# Minibinder design against L(+)-tartrate dehydratase subunit beta

The target is the beta subunit of bacterial L(+)-tartrate dehydratase, an enzyme that converts tartrate to oxaloacetate; the chain shown may be one domain of it. Everything here, structures and outcomes alike, is a model-based prediction, and none of it has been tested experimentally.

Target sequence: MVNAKKICFPLSGNETADLNVGDTVFISGKLVTARDKAHQFLFNERPGIKDLPFDLKGSLIYHCGPIVKKIGSEYRIVACGPTTSARVDMYEWWVMQEYGISAIMGKGGMGGRTLEALAKCGGVYLHTIGGAAAFLAEKVTGVIDVFKLEEFGIPEAMWLMEVEDFPAIVTMDSHGKSLHEAVRKESEKAYLRLIGLPGQMT

Starting minibinder, 86 residues: QELFAKQIIILLNIMDHLEGDLDEEQMVEMSELFFEFPANSTSKNSRKEFRRVLKEFRKILKKNGGFGGFFDDDDDDDFDFDFDDD

Folding the sequences together gives this model.
């Protein structure tokens, strides 16, 4: 049966190649938040590595608009739940290939072009827990840097944060597998039966 | 392995559906149960464990008075969805 795996970002090799859809992972090390404006910036402006304050190679990009408080000279992540990944699907296939990104994290999965890019890059898509943004913020051990804070605002800025044992599931792997759409109907049926709404009577 | 992966994603999707309906403490409790599924499952028992986790989800919903208050905890047949390999 599938075992929990610990993965530390940034990666220097092909550690994601051993991951398959359904695998539980606990993430440590560094991740970078990027939402709509950050993806638009990377896709449209195409900054080189020298133009970014941190290298995205081997990185984990987290689709997240965190709630952040400034305490003295430091930042604290108050909440960091996932943003729906489909919103940036039009950019991700290019962004991850251009910058050598090893993993994407969010919720809801991504489309077929991104799945092809995952296979080409040897990367994975990770689904984390929605509705638990303060719990996930407890996994953040520090804020290292931020890019485009003034220009994009707090939720849209690229936050470089350090995490320990941040939970996620592989839902799209580097072997061309994604089950998001295939089980959508079964998921909805299970949900309706779980909550006891009209579908259960039929 | 494909059955197990489908079961995992179904559980994730259920929690996604509940995100707007539950407070964070409830979602954390559900996420803890969710992670019991891969920890406890074998190739022989994944269907049984899947039903157990869903039954525990229902118990969390019942404790809050807004969900599933009309249903008996012993209704194991409610969650028998896995006929893909037949």

## The site and the starting design

The site combines a greasy surface with a few polar anchor points. Target residues V21, I169, T171, L179 and V183 form one nonpolar stretch, and A190, Y191, L194 and I195 continue it along a helix. Around them lie K107, H127, S187 and R193, plus the exposed backbone of G131, A134 and F135.

The starting binder meets this surface mainly with helix 1 (F4 to D21) and helix 2 (E24 to F35). Helix 3 adds F57 and L61 against target L194, and an aspartate-rich tail lies near R193. Each design below is compared with the incumbent, the best design so far.

## I9Y + F35Y

Binder I9, on helix 1, packs on target T171, L179 and V183. F35, on helix 2, packs on T24, I129 and P167. Both mutations add a hydroxyl to an aromatic ring, and at position 9 the side chain also grows.

Verdict: predicted to be destabilizing for binding, so the incumbent stays. Y9 gains a hydrogen bond to H180 but no longer touches T171, while Y35 keeps all its old contacts. One possible reason is that the added hydroxyls suit these largely nonpolar surroundings poorly; the two mutations are not separated.

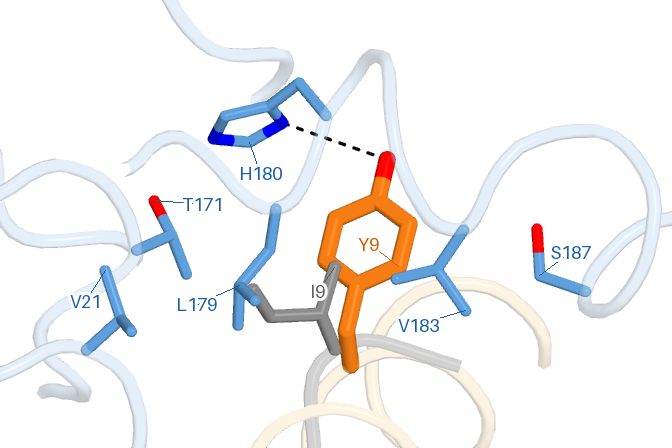
Close-up of I9Y near target T171, L179, H180 and V183, with the old side chain gray, the new one orange and the target blue. These views use one predicted model apiece and draw its polar contacts as dashes; the description keeps to bonds found in a majority of the models.

## A5Q + F70N + F81V

A5 sits near the start of helix 1 and packs on target V21. In the tail, F70 has no steady target contact, while F81 packs on K189, A190 and R193.

Predicted affinity is higher than the incumbent's, and this design becomes the new incumbent. Q5 still packs on V21, and its side chain now hydrogen-bonds to the V21 backbone and to K177. V81 shifts to E186, and N70 still touches nothing steadily. The longer, polar Q5 probably helps by reaching partners that alanine cannot, though the three mutations are tested only together.

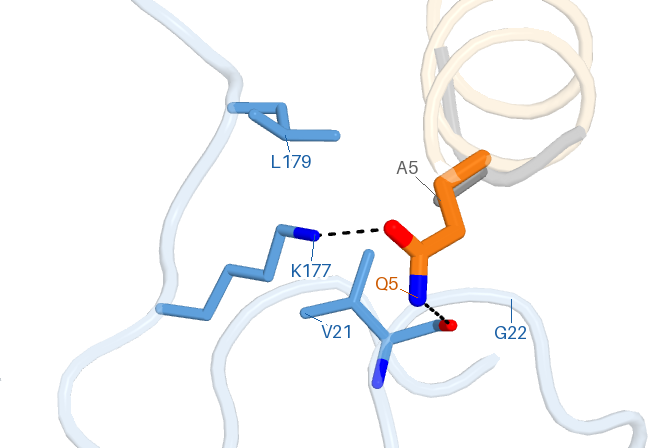
Close-up of A5Q beside target V21, G22, K177 and L179.

## E2G + F4E

In this incumbent, E2 at the start of helix 1 forms a salt bridge with target K177, and F4 only grazes G22. The design removes the first side chain and makes the second acidic.

The binding call is a large predicted loss, and the mutations are dropped. Neither new residue holds a steady contact, and neighboring Q5 loses its hydrogen bond to K177. Losing the charge pair at K177 is a likely contributor, but the share of each mutation is unknown.

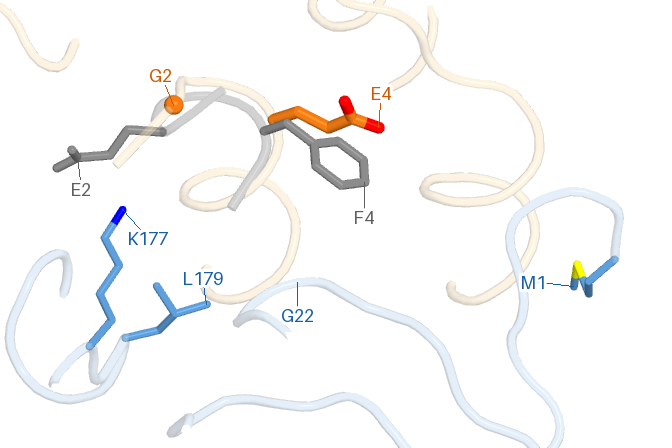
Close-up of E2G and F4E near target M1, G22, K177 and L179.

## E19P + E24Q

E19, late in helix 1, forms a salt bridge with target K107, packs on G130 and G131, and hydrogen-bonds to the G131 backbone. E24, at the start of helix 2, packs on A132 and A134 and hydrogen-bonds to the backbone of A134 and F135.

Verdict: strongly destabilizing for binding in the prediction; the incumbent is unchanged. P19 has no steady contact, and Q24 keeps only its packing on A134. Proline has no charge to offer K107 and tends to disrupt helices, which probably accounts for part of the drop. E24Q may add to it.

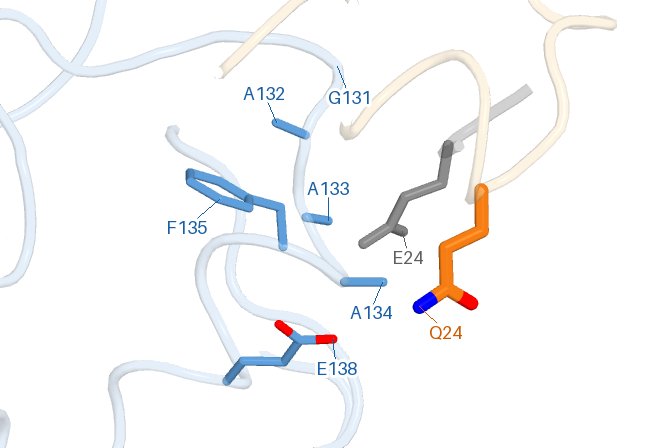
Close-up of E24Q near target G131, A132, A134 and F135.

## I14S + A39I

I14, in the middle of helix 1, packs on target A190 and Y191. A39, at the end of helix 2, makes only slight contact with V2.

Predicted affinity is far lower, and the incumbent remains in place. The model no longer places this binder reliably, so there are no new contacts to interpret. A small, polar serine probably gives up nonpolar packing that I14 supplies, but A39I could also be involved.

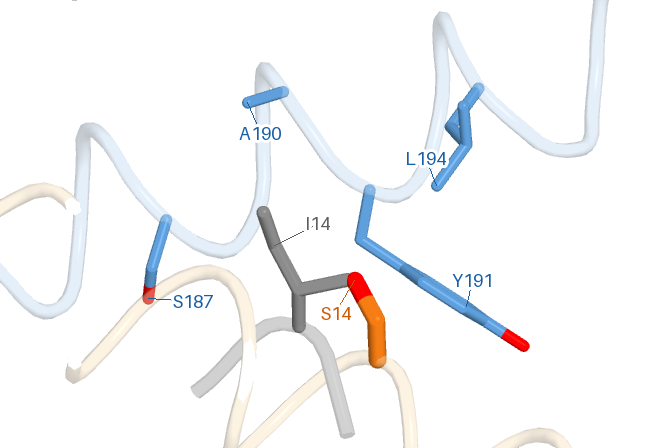
Close-up of I14S facing target S187, A190, Y191 and L194.

## F67W + D77E

F67, in the loop after helix 3, packs on target I195. D77, in the tail, makes a hydrogen bond to R193 through its own backbone.

The binding call is a predicted loss, and neither mutation is carried forward. W67 still packs on I195, but E77 merely brushes R193 and its backbone hydrogen bond is gone. That lost bond may explain the result, although a poorer fit of the bulkier W67 can't be excluded.

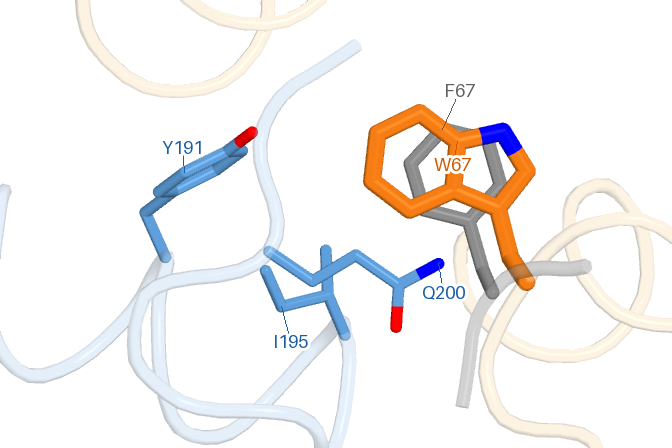
Close-up of F67W with target Y191, I195 and Q200.

## Q5Y + F57W + F71Q

Q5 holds the V21 backbone and K177 through its side chain. F57, on helix 3, packs on L194, and F71, in the loop that follows, packs on G196.

Verdict: strongly destabilizing for predicted binding, so Q5, F57 and F71 all stay. Y5 packs on V21 and L179 without the hydrogen bonds, W57 keeps L194, and Q71 has no steady contact. Elsewhere, D16 loses its hydrogen bond to H127. The lost polar contacts probably contribute, but three simultaneous mutations leave the main cause open.

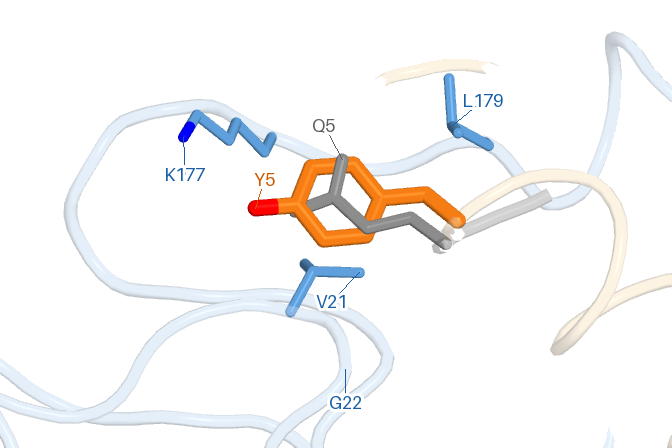
Close-up of Q5Y near target V21, G22, K177 and L179.

## L18F + T42H + R58D

L18, on helix 1, packs on target Y191. T42, in the loop after helix 2, touches nothing steadily, and R58, on helix 3, lightly touches R193 and L194.

Predicted affinity is much lower than the incumbent's, which is kept. F18 moves from Y191 to I195, D58 packs on L194, and H42 remains without contact. F67 and F71 both lose their packing on the target. The larger ring at position 18 may crowd its neighbors, though this design can't isolate that effect.

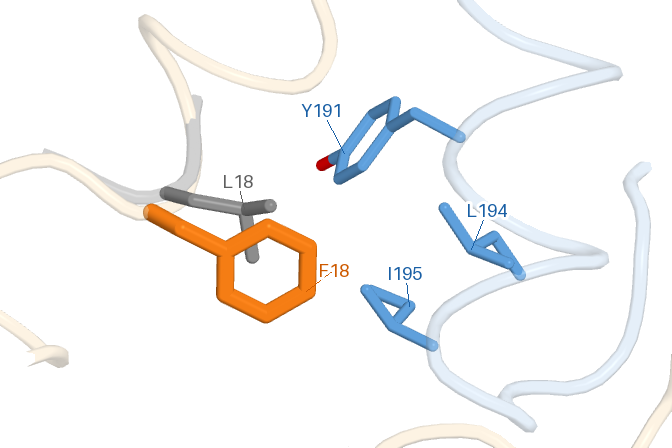
Close-up of L18F with target Y191, L194 and I195.

## I9A + P38A

In the incumbent, I9 packs on T171, L179, H180 and V183. P38, near the end of helix 2, has only marginal contact with V2 and T24.

The binding call is a predicted gain, and both mutations enter the new incumbent. A9 barely reaches L179, V183 and S187, so the improvement doesn't come from more packing there. A38 now makes a backbone hydrogen bond to N3, and A39 forms a backbone pairing with V2. Proline limits backbone hydrogen bonding, so its removal may be what helps.

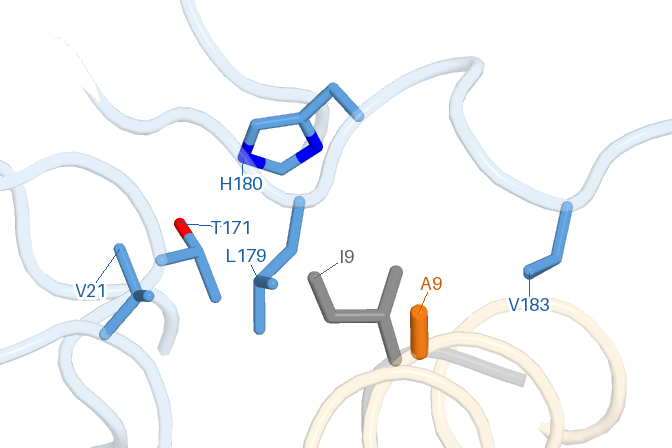
Close-up of I9A near target V21, T171, L179, H180 and V183.

## I10L + L12F + D77N

I10 packs on target V183, E186 and S187, and L12 packs on H127 and I169, both from helix 1. D77 in the tail lightly touches R193.

Verdict: destabilizing for binding, as predicted, and the incumbent stands. L10 trades V183 for A190, F12 keeps both partners, and N77 loses its slight contact. These modest changes don't clearly explain the drop.

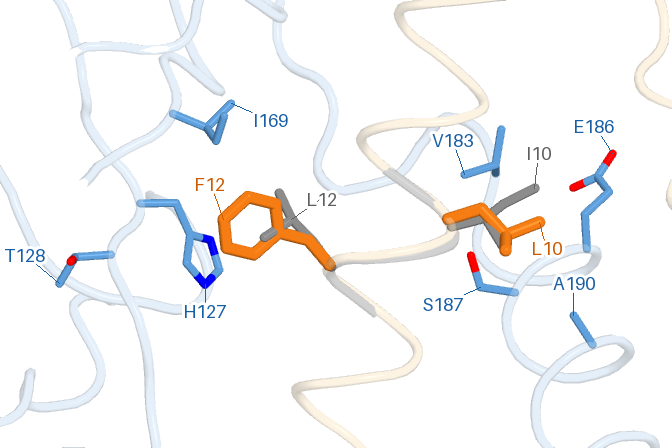
Close-up of I10L and L12F near target H127, I169, V183, E186 and A190.

## I10Y + N13R

I10 has the contacts just described. One turn along helix 1, N13 hydrogen-bonds to target S187 and packs on it.

Predicted affinity is similar, so the incumbent is retained. Y10 packs on E186, S187 and A190. R13 hydrogen-bonds to the H180 backbone but sits close to R184, which carries the same charge. New contacts and this likely repulsion may roughly cancel.

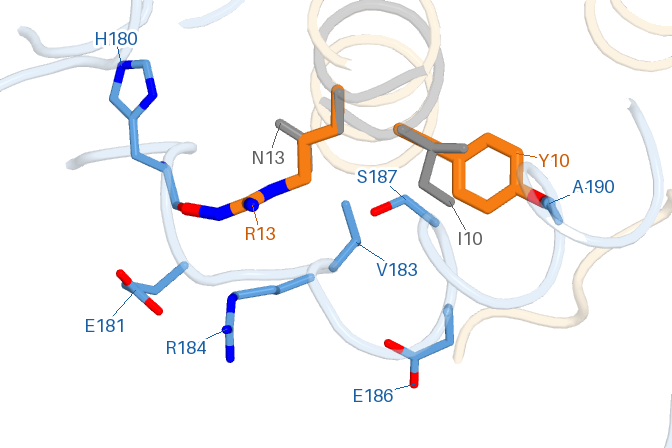
Close-up of I10Y and N13R near target H180, V183, R184, E186 and S187.

## I14L + H17L + G66V

I14 packs on A190 and Y191, and H17, also on helix 1, packs on Y191. G66, in the loop after helix 3, has no steady contact.

The binding call is no predicted change, and the incumbent stays. L14 keeps both partners and adds L194, L17 still packs on Y191, and V66 remains idle. Leucine is as nonpolar as isoleucine, which probably explains why position 14 accepts it.

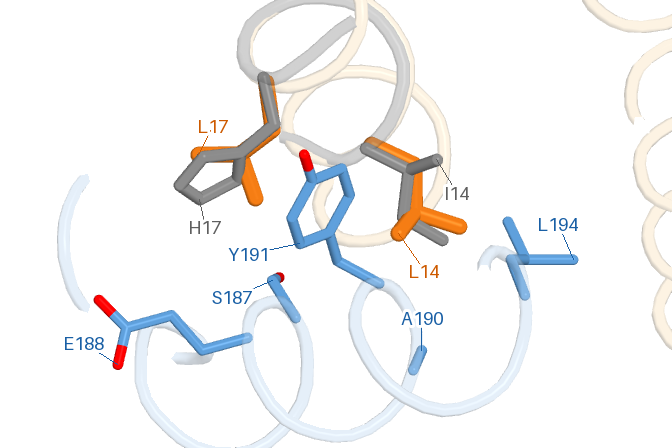
Close-up of I14L and H17L near target S187, A190, Y191 and L194.

## N13R + H17L

This design pairs two mutations at familiar positions: N13, bonded to S187, and H17, packed on Y191.

Verdict: neutral for binding in the prediction, with no new incumbent. R13 still packs on S187 but loses the hydrogen bond, and L17 stays on Y191. That bond seems to be worth little here, or something else offsets its loss.

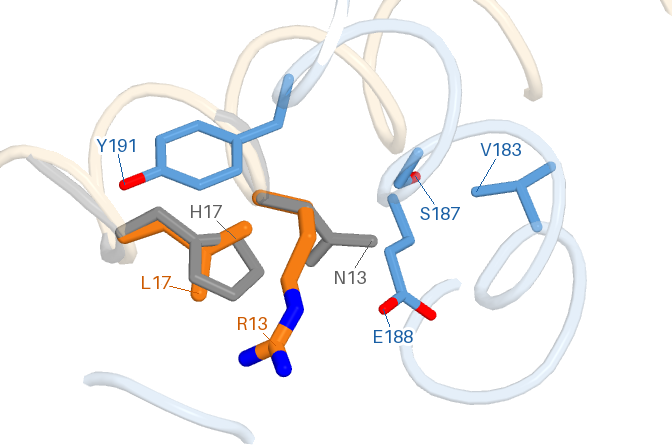
Close-up of N13R and H17L with target V183, S187, E188 and Y191.

## E2R + H17L + D23T

In the current incumbent, E2 has no steady contact, and neither does D23, in the loop between helices 1 and 2. H17 again packs on Y191.

Predicted affinity is about the same, and the incumbent is unchanged. R2 and T23 touch nothing steadily, and L17 keeps Y191. With so little altered at the interface, a flat result is unsurprising.

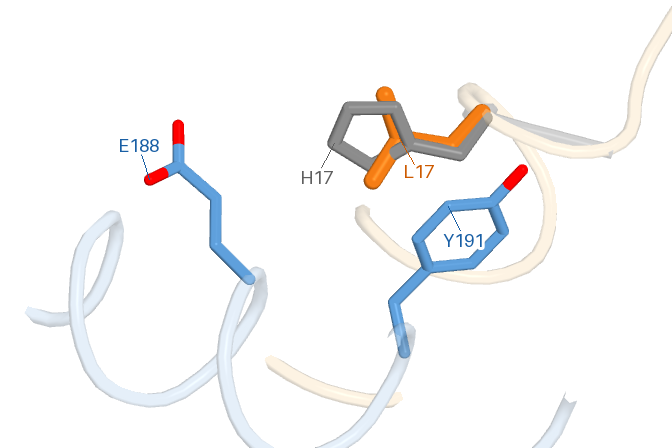
Close-up of H17L beside target E188 and Y191.

## L18K + E19K

L18 packs on target Y191. E19 holds K107 by a salt bridge, packs on G130 and G131, and hydrogen-bonds to the G131 backbone.

The binding call is a large predicted loss, and the incumbent stays. The model finds no dependable placement, so no contacts can be read. K19 would bring a positive charge toward K107, a likely source of repulsion, while L18K replaces a nonpolar side chain with a charged one.

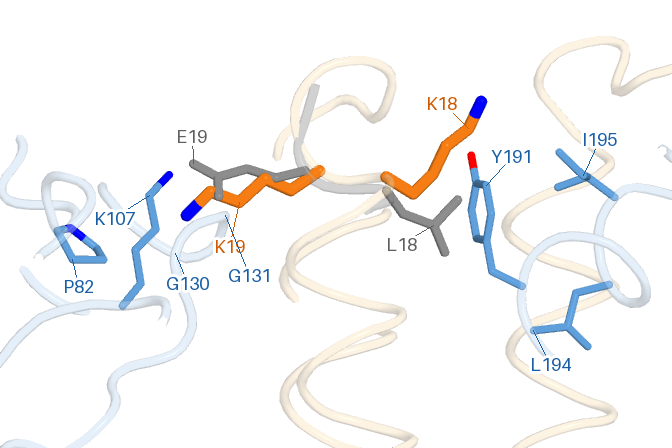
Close-up of L18K and E19K near target K107, G130, G131 and Y191.

## The best design

The overall best is the starting binder with A5Q + F70N + F81V + I9A + P38A, and its predicted improvement over the start is large.

Final sequence: QELFQKQIAILLNIMDHLEGDLDEEQMVEMSELFFEFAANSTSKNSRKEFRRVLKEFRKILKKNGGFGGNFDDDDDDDFDVDFDDD

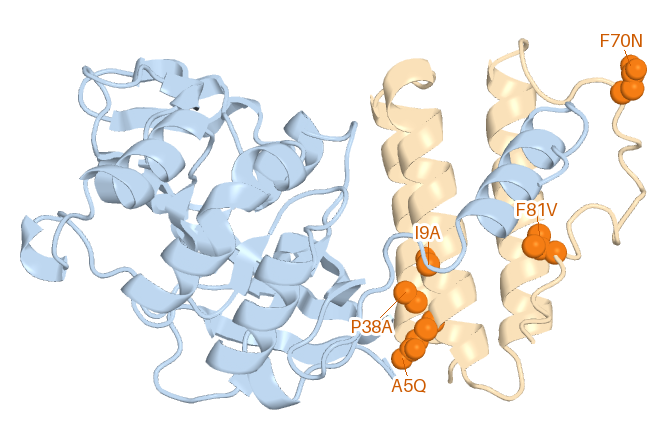
The whole final complex, with the target pale blue, the binder pale orange and the side chains that differ from the start as orange spheres.

## What this target wants from a binder

The predictions favor a helix 1 that is nonpolar where it meets Y191 and its neighbors, with an acidic residue toward K107. Position 14 accepts isoleucine or leucine, while serine appears in a design that fails badly. Position 18 looks best as leucine: phenylalanine and lysine both coincide with large losses, each alongside other mutations. Position 17 tolerates histidine or leucine.

E19 is the clearest polar anchor. Proline and lysine there both accompany large losses, so its negative charge is worth keeping. E24 should probably stay too, since its side chain reaches the backbone of A134 and F135, but it is tested only together with E19P.

Near V21 and K177, glutamine at position 5 is favored over tyrosine, with the caveat that both come in combinations. At position 9, small alanine appears in an improved design and bulky tyrosine in a poorer one. Position 13 accepts asparagine or arginine. At the end of helix 2, a residue other than proline may let the backbone pair with V2 and N3.

The main things to avoid are positive charge facing K107, a helix breaker within helix 1, and polar or oversized replacements in its nonpolar face.